User: The target is a Tsi6 domain-containing protein from Agarivorans.
Target sequence: MNYSKLSASSGLALVEFSKKNISSIEEAIYDSILAQLTFISDEAKQGRNPRTSLPKGKTFTYGVLASRNFASPEELKLKGLLDEVTSHLYPEDYQ
Starting nanobody, numbered sequentially: QVQLQESGGGLVQAGGSLRLSCAASGRTFSIYVMGWFRQAPGKEREFVAAVSWRDGSTYYADSVKGRFTISRDNAKNTVFLQMNSLKPEDTAVYYCAGSAFDFVSPDRRFYTYWGKGTQVTVSS

Here is the predicted structure of the unmutated complex.
Amino acid sequence: MNYSKLSASSGLALVEFSKKNISSIEEAIYDSILAQLTFISDEAKQGRNPRTSLPKGKTFTYGVLASRNFASPEELKLKGLLDEVTSHLYPEDYQ
Amino acid sequence: QVQLQESGGGLVQAGGSLRLSCAASGRTFSIYVMGWFRQAPGKEREFVAAVSWRDGSTYYADSVKGRFTISRDNAKNTVFLQMNSLKPEDTAVYYCAGSAFDFVSPDRRFYTYWGKGTQVTVSS
Repeated sequence: MNYSKLSASSGLALVEFSKKNISSIEEAIYDSILAQLTFISDEAKQGRNPRTSLPKGKTFTYGVLASRNFASPEELKLKGLLDEVTSHLYPEDYQ
Repeated sequence: QVQLQESGGGLVQAGGSLRLSCAASGRTFSIYVMGWFRQAPGKEREFVAAVSWRDGSTYYADSVKGRFTISRDNAKNTVFLQMNSLKPEDTAVYYCAGSAFDFVSPDRRFYTYWGKGTQVTVSS
């Protein structure tokens, strides 16, 4: 896992999510995605794998939340940032 | 944003009881778990208890099981910590915490929202 790339991609996603007025997205969905990105960024900055930090049997849900709830062009741009985070979080899937 | 406000702290003799309250306000729809952490001088903030907003299930640190009870108000947005049989080692700042993650964990890294804390002092 490339922690520098994971930290950079999750950090960028955090900044862009914080700048956008995405009031069309339910507040709970938005806050869940922000909480997950914050956790991923903080773990990556410490050189820890965010996937192994989760309780057994738990996974990140930001991708499913975005896939189900993002539709506008602006929302799909934000989803693209989440996809970039995923590429560094699950590097084995992007070989 | 979410604001958490603790109350009920104070000075109490060993063997006594206190009840802490935490009121959540703001965007409370984002809270799935509420709980309590504490921090004694010179120590790390440690988990005390939590309750799931989804199903009401509760979790306790081993050091407080049988002495502390976490509960929630039927009207959402408030949690209580009933602390019985208090010991000097329970002396700490007690923090209300809220999680935007849909699972209960003793790991503080999953708690997104934090109160300012309330002092509990147990004298011998």

Advisor: Every structure and effect described here comes from a computer prediction of the complex, not from measurement.

User: The first mutant carries F29S in CDR1 and A100L in CDR3. Phe29 grazes the target's Glu27 and Ala28; Ala100 grazes its Asp31, Ser32 and Ala35. True or false: this mutant would outperform the starting nanobody.

Advisor: True, it is predicted to, and becomes the current lead. Leu100 packs against target Asp31 and Ala35, while Ser29 makes no lasting contact. Binder Arg27 and Ser30 lose their bonds to Asp31. Leucine may cover the helix better, though either edit could be responsible.

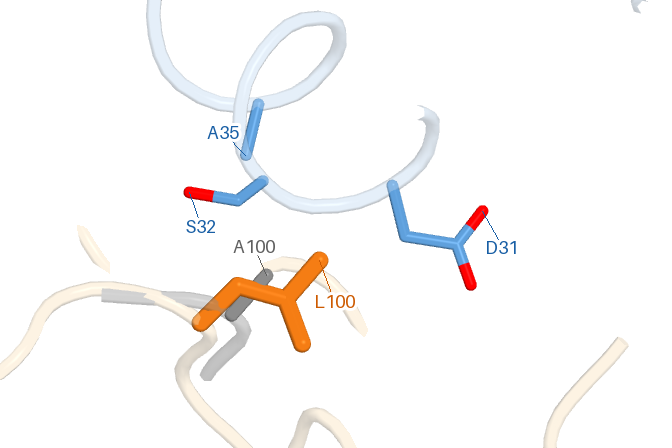
A100L beside target Asp31, Ser32 and Ala35, with the old side chain gray, the new orange and the target blue. Here and below, any dashes link polar atoms that lie close in one sampled model; a bond that most other predictions lack is treated as absent in the text.

User: Binder Ser30 rests on target Ala28, and Phe101 on Ala35, Gln36 and Phe39; Asp102 and Tyr113 brush target Lys58 and Asp31, respectively. Does S30N/F101V/D102Q/Y113K favour binding or disfavour it?

Advisor: It strongly disfavours predicted binding, and no reliable arrangement emerges. Valine may be too small to replace the ring, but four edits share the blame.

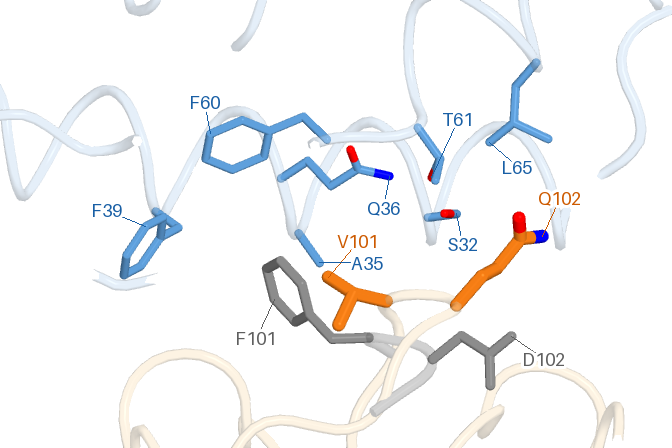
F101V and D102Q near target Ala35, Gln36 and Phe39.

User: Besides Ser30 on target Ala28, the binder has Arg109 against target Phe39, salt-bridging Glu43 and hydrogen-bonding Ser53, near the like-charged Arg48. Can you tell me whether S30I/R109P improves or worsens binding?

Advisor: It greatly worsens modelled binding, leaving the nanobody's placement uncertain. Proline cannot form that salt bridge and may distort CDR3, though S30I could contribute.

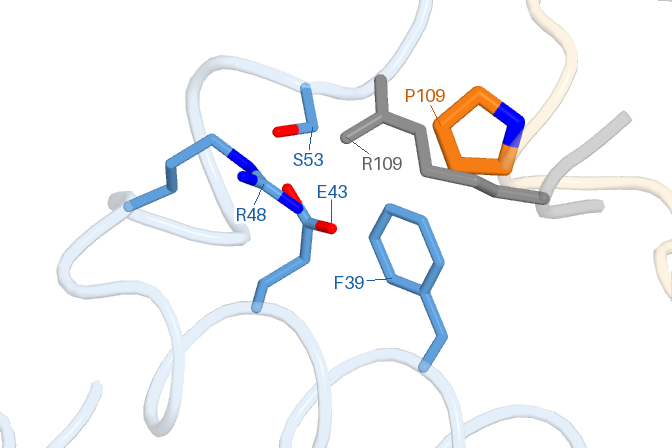
R109P with target Phe39, Glu43, Arg48 and Ser53.

User: Phe101 lies across target Ala35, Gln36 and Phe39, and Asp102 skims target Lys58. Evaluate the effect of F101L/D102G on affinity.

Advisor: Predicted affinity decreases sharply, with no dependable structure. Leucine may lack the ring's breadth, or glycine may loosen the loop.

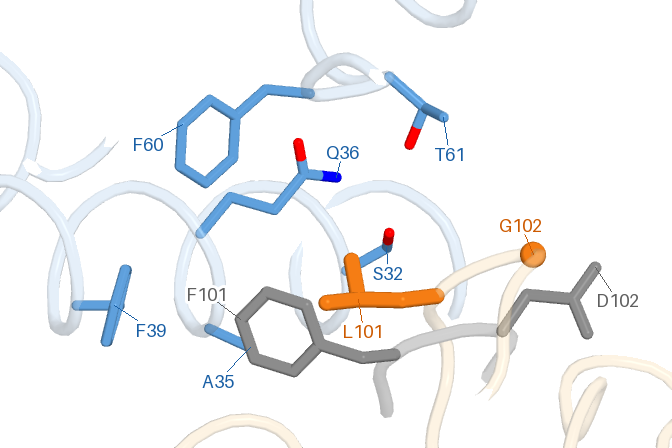
F101L and D102G near target Ala35, Gln36 and Phe39.

User: Neither Ser52 in CDR2 nor Arg108 in CDR3 consistently touches the target. Is S52R/R108Q an upgrade or a downgrade?

Advisor: A predicted upgrade, so both edits join the current lead. Neither new residue holds a contact, but binder Arg27 regains its salt bridge to target Asp31, and Ser30 its hydrogen bond and packing there. The effect seems indirect, and the contacts don't show how it arises.

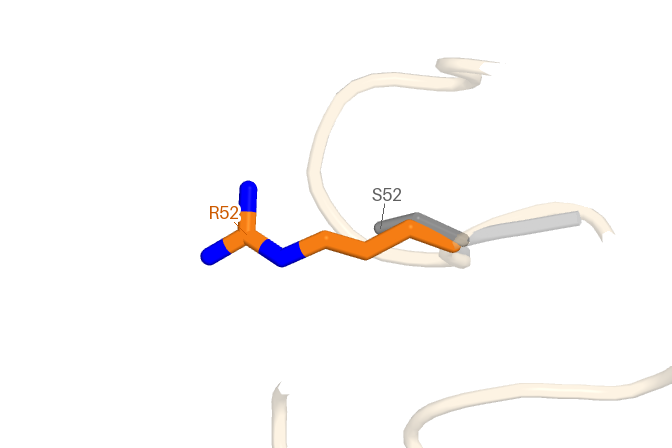
S52R, with no target residue close enough to draw.

User: Binder Ile31 and Tyr32 in CDR1, Arg54 in CDR2 and Val104 in CDR3 all lack stable target contacts. Does I31V/Y32K/R54S/V104L lose affinity?

Advisor: No, it gains predicted affinity, and the current lead takes all four edits. Lys32 just reaches target Ala28, and Leu104 target Pro55, while the other two remain unengaged. Such faint contacts hardly explain the gain.

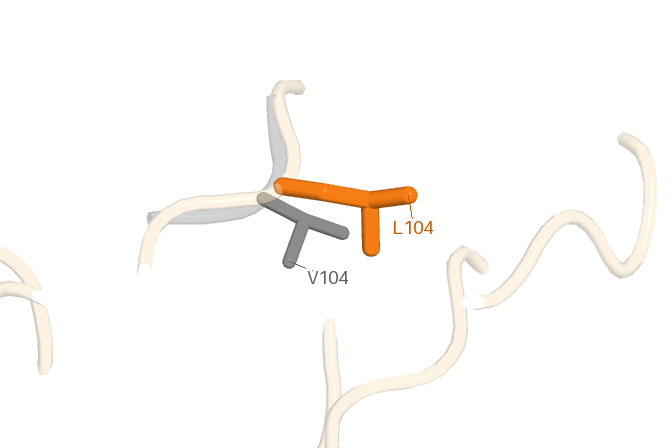
V104L, with no target residue within drawing range.

User: Leu100 sits against target Asp31 and Ala35, and Ser105 brushes target Pro55. True or false: L100K/S105V would outperform the current lead.

Advisor: False, it is expected to underperform badly, and its position is unresolved. Despite the nearby aspartate, lysine may suit the nonpolar Ala35 surface poorly; S105V may also matter.

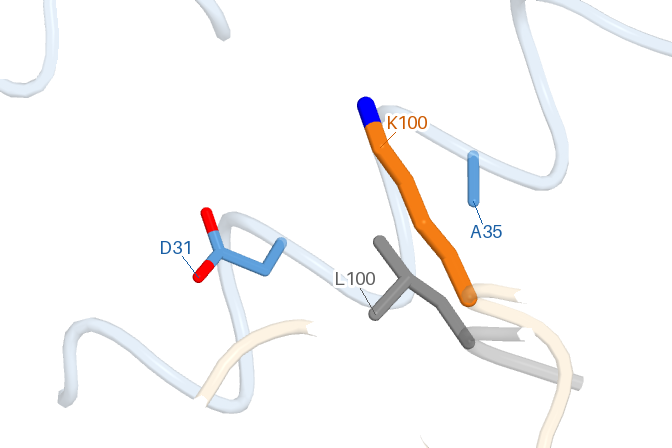
L100K beside target Asp31 and Ala35.

User: In CDR3, Phe103 covers target Leu54, Pro55 and Lys58, and Phe110 covers target Phe39, Ser53 and Leu54. Does F103L/F110L favour binding or disfavour it?

Advisor: It heavily disfavours computed binding, giving no convincing complex. Leucine is still hydrophobic, so ring size or flatness probably matters at one or both sites.

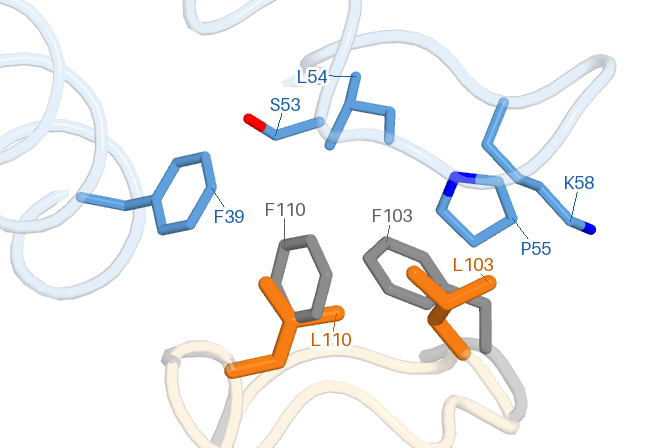
F103L and F110L, overlaid on the earlier design's pose, with target Phe39, Leu54, Pro55 and Lys58.

User: With Leu100 on target Asp31 and Ala35, and Phe110 on target Phe39, Ser53 and Leu54, can you tell me whether L100P/F110Y improves or worsens binding?

Advisor: It worsens predicted binding severely, and the new contacts are uncertain. Proline could bend the loop, or tyrosine's hydroxyl could be buried without a partner.

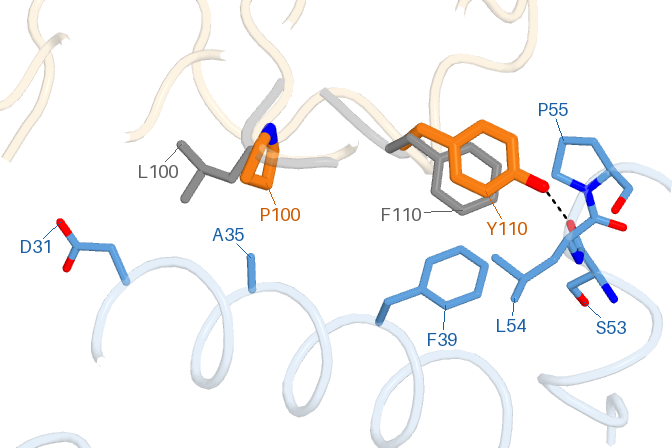
F110Y and L100P with target Asp31, Ala35, Phe39 and Leu54.

User: Lys32 grazes target Ala28, while Arg109 leans on target Phe39 and pairs with Glu43. Evaluate the effect of K32R/R109M on affinity.

Advisor: Computed affinity falls steeply. Arg32 has no lasting contact, and Met109 keeps Phe39 but loses Glu43, although binder Phe110 picks up target Pro55. The missing salt bridge is the likeliest cause, without being isolated.

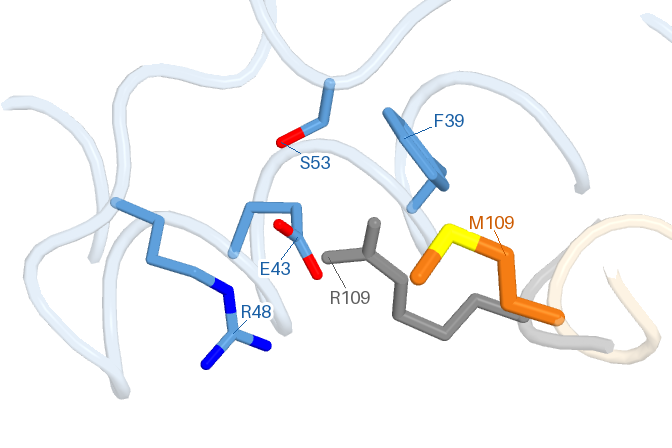
R109M with target Phe39, Glu43, Arg48 and Ser53.

User: K32Y/L100A restores two starting residues, replacing the lysine grazing target Ala28 and the leucine on target Asp31 and Ala35. Is it an upgrade or a downgrade?

Advisor: A predicted downgrade. Tyr32 holds no contact and Ala100 only skims target Ser32 and Ala35, though Phe110 gains target Pro55. This fits the idea that leucine fills space alanine cannot, but K32Y may contribute.

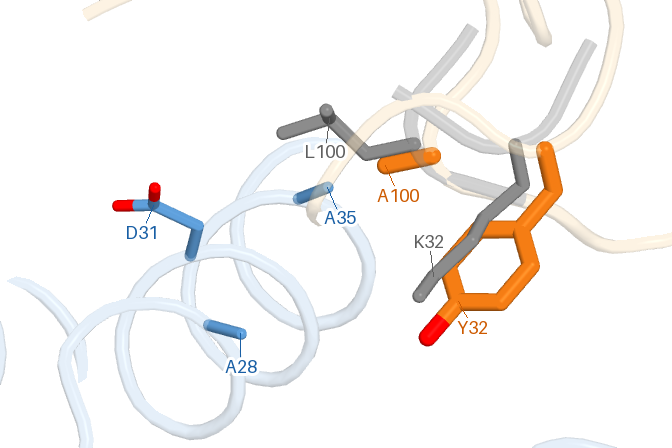
L100A and K32Y with target Ala28, Asp31 and Ala35.

User: Phe103 meets the target loop at Leu54, Pro55 and Lys58; Phe110 meets target Phe39, Ser53 and Leu54. Does F103I/F110V lose affinity?

Advisor: Yes, much predicted affinity is lost, with no clear binding geometry. Smaller, branched side chains probably cannot reproduce the rings' broad packing.

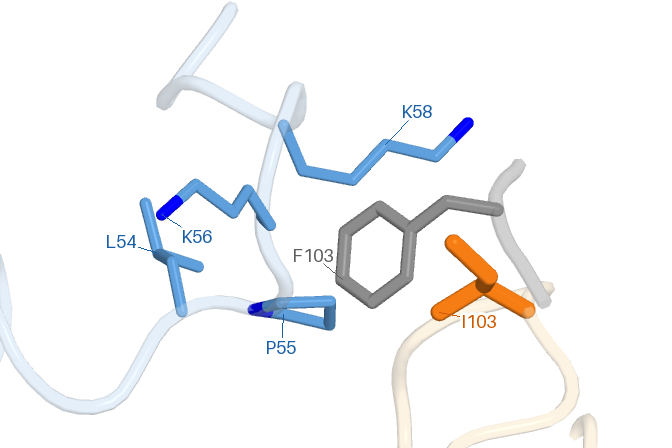
F103I near target Leu54, Pro55, Lys56 and Lys58.

User: Arg27 salt-bridges target Glu27 and Asp31, and Ser30 hydrogen-bonds that aspartate. Phe103 lies on the target loop around Pro55, which Ser105 brushes. True or false: R27G/S30E/F103D/S105N would outperform the current lead.

Advisor: False, it is predicted to fall far short and cannot be placed reliably. Plausibly, removing a positive charge and adding a negative one opposes the acidic patch, while Asp103 sacrifices hydrophobic packing.

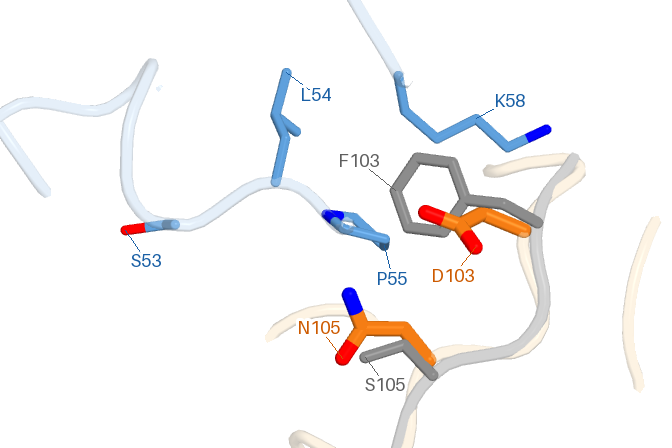
F103D and S105N, overlaid on the earlier design's pose, with target Leu54, Pro55 and Lys58.

User: Ser29 lightly touches target Ala28, and Ser30 hydrogen-bonds target Asp31. Does S29T/S30R favour binding or disfavour it?

Advisor: It strongly disfavours modelled binding. Arg30 forms a salt bridge with Asp31, but binder Leu100 loses its packing there and Thr29 has no persistent contact. Extra bulk may disturb the fit, so a new salt bridge need not mean a better interface.

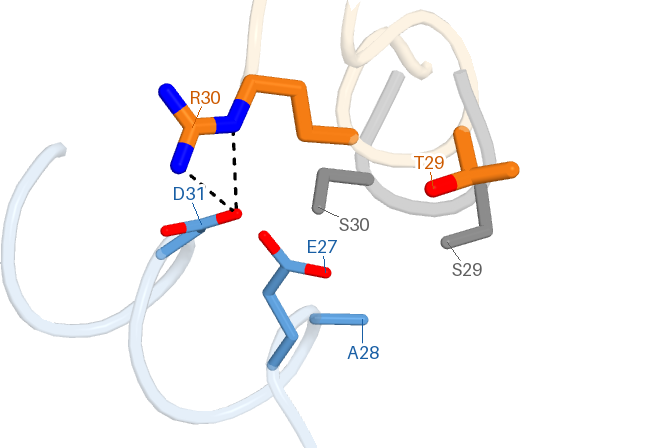
S30R and S29T with target Glu27, Ala28 and Asp31.

User: Lys32 skims target Ala28, and Phe110 nestles against target Phe39, Ser53 and Leu54. Can you tell me whether K32V/F110T improves or worsens binding?

Advisor: It is expected to worsen binding greatly, and no trustworthy complex emerges. Small, polar threonine probably leaves the ring's site underfilled, though K32V's share is unknown.

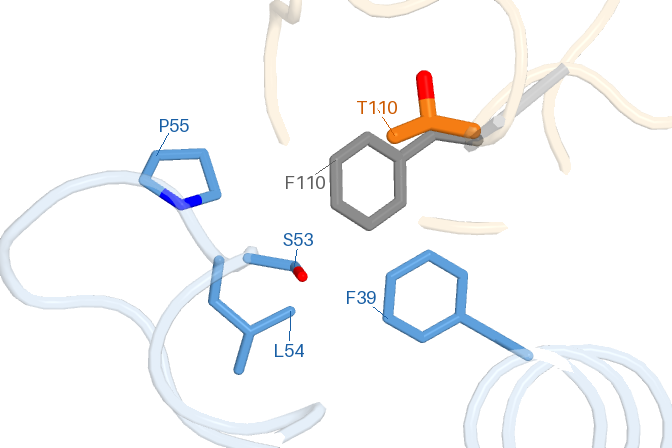
F110T, overlaid on the earlier design's pose, with target Phe39, Ser53, Leu54 and Pro55.

User: Ser30 bonds to target Asp31, and Phe110 contacts target Phe39, Ser53 and Leu54. Evaluate the effect of S30K/F110A on affinity.

Advisor: Predicted affinity drops sharply, without a settled orientation. Alanine likely leaves a gap, and lysine may crowd the serine's site.

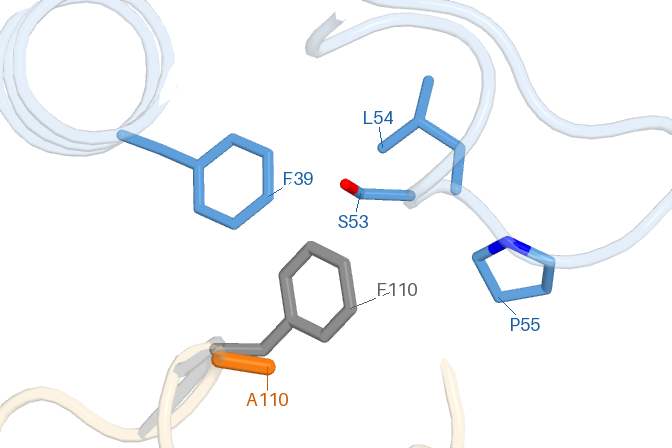
F110A, overlaid on the earlier design's pose, with target Phe39, Ser53, Leu54 and Pro55.

User: Which design comes out best?

Advisor: The current lead, carrying F29S, I31V, Y32K, S52R, R54S, A100L, V104L and R108Q. Its predicted binding is far better than the starting nanobody's, with moderate confidence in the interface.
Final sequence: QVQLQESGGGLVQAGGSLRLSCAASGRTSSVKVMGWFRQAPGKEREFVAAVRWSDGSTYYADSVKGRFTISRDNAKNTVFLQMNSLKPEDTAVYYCAGSLFDFLSPDQRFYTYWGKGTQVTVSS

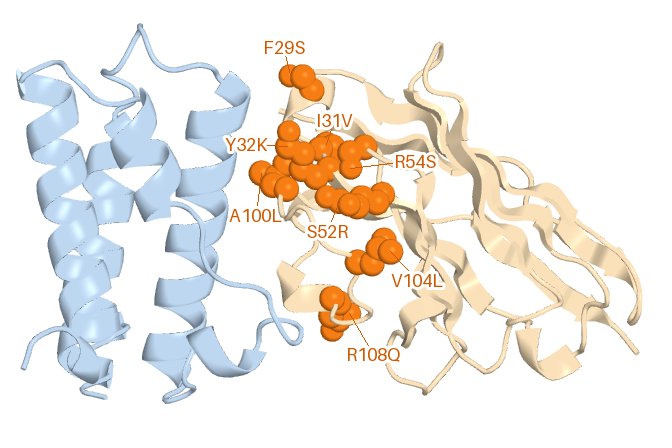
The final complex, with the target pale blue, the binder pale orange and side chains that differ from the start as orange spheres.

User: What does this target want from a binder?

Advisor: The predictions favour a hydrophobic CDR3 flanked by polar anchors. Leu100 covers target Asp31 and Ala35, and Phe101 continues along that helix over Ala35, Gln36 and Phe39. Phe110 spans target Phe39, Ser53 and Leu54, while Phe103 lies on the target loop at Leu54, Pro55 and Lys58.

On one side, positive Arg27 pairs with target Glu27 and Asp31, and small Ser30 hydrogen-bonds the latter. On the other, Arg109 pairs with target Glu43.

The predictions argue against replacing those phenylalanines, enlarging Ser30, removing either arginine's charge, or putting alanine, lysine or proline at binder position 100. Because every mutant combines edits, each single-position preference remains an inference.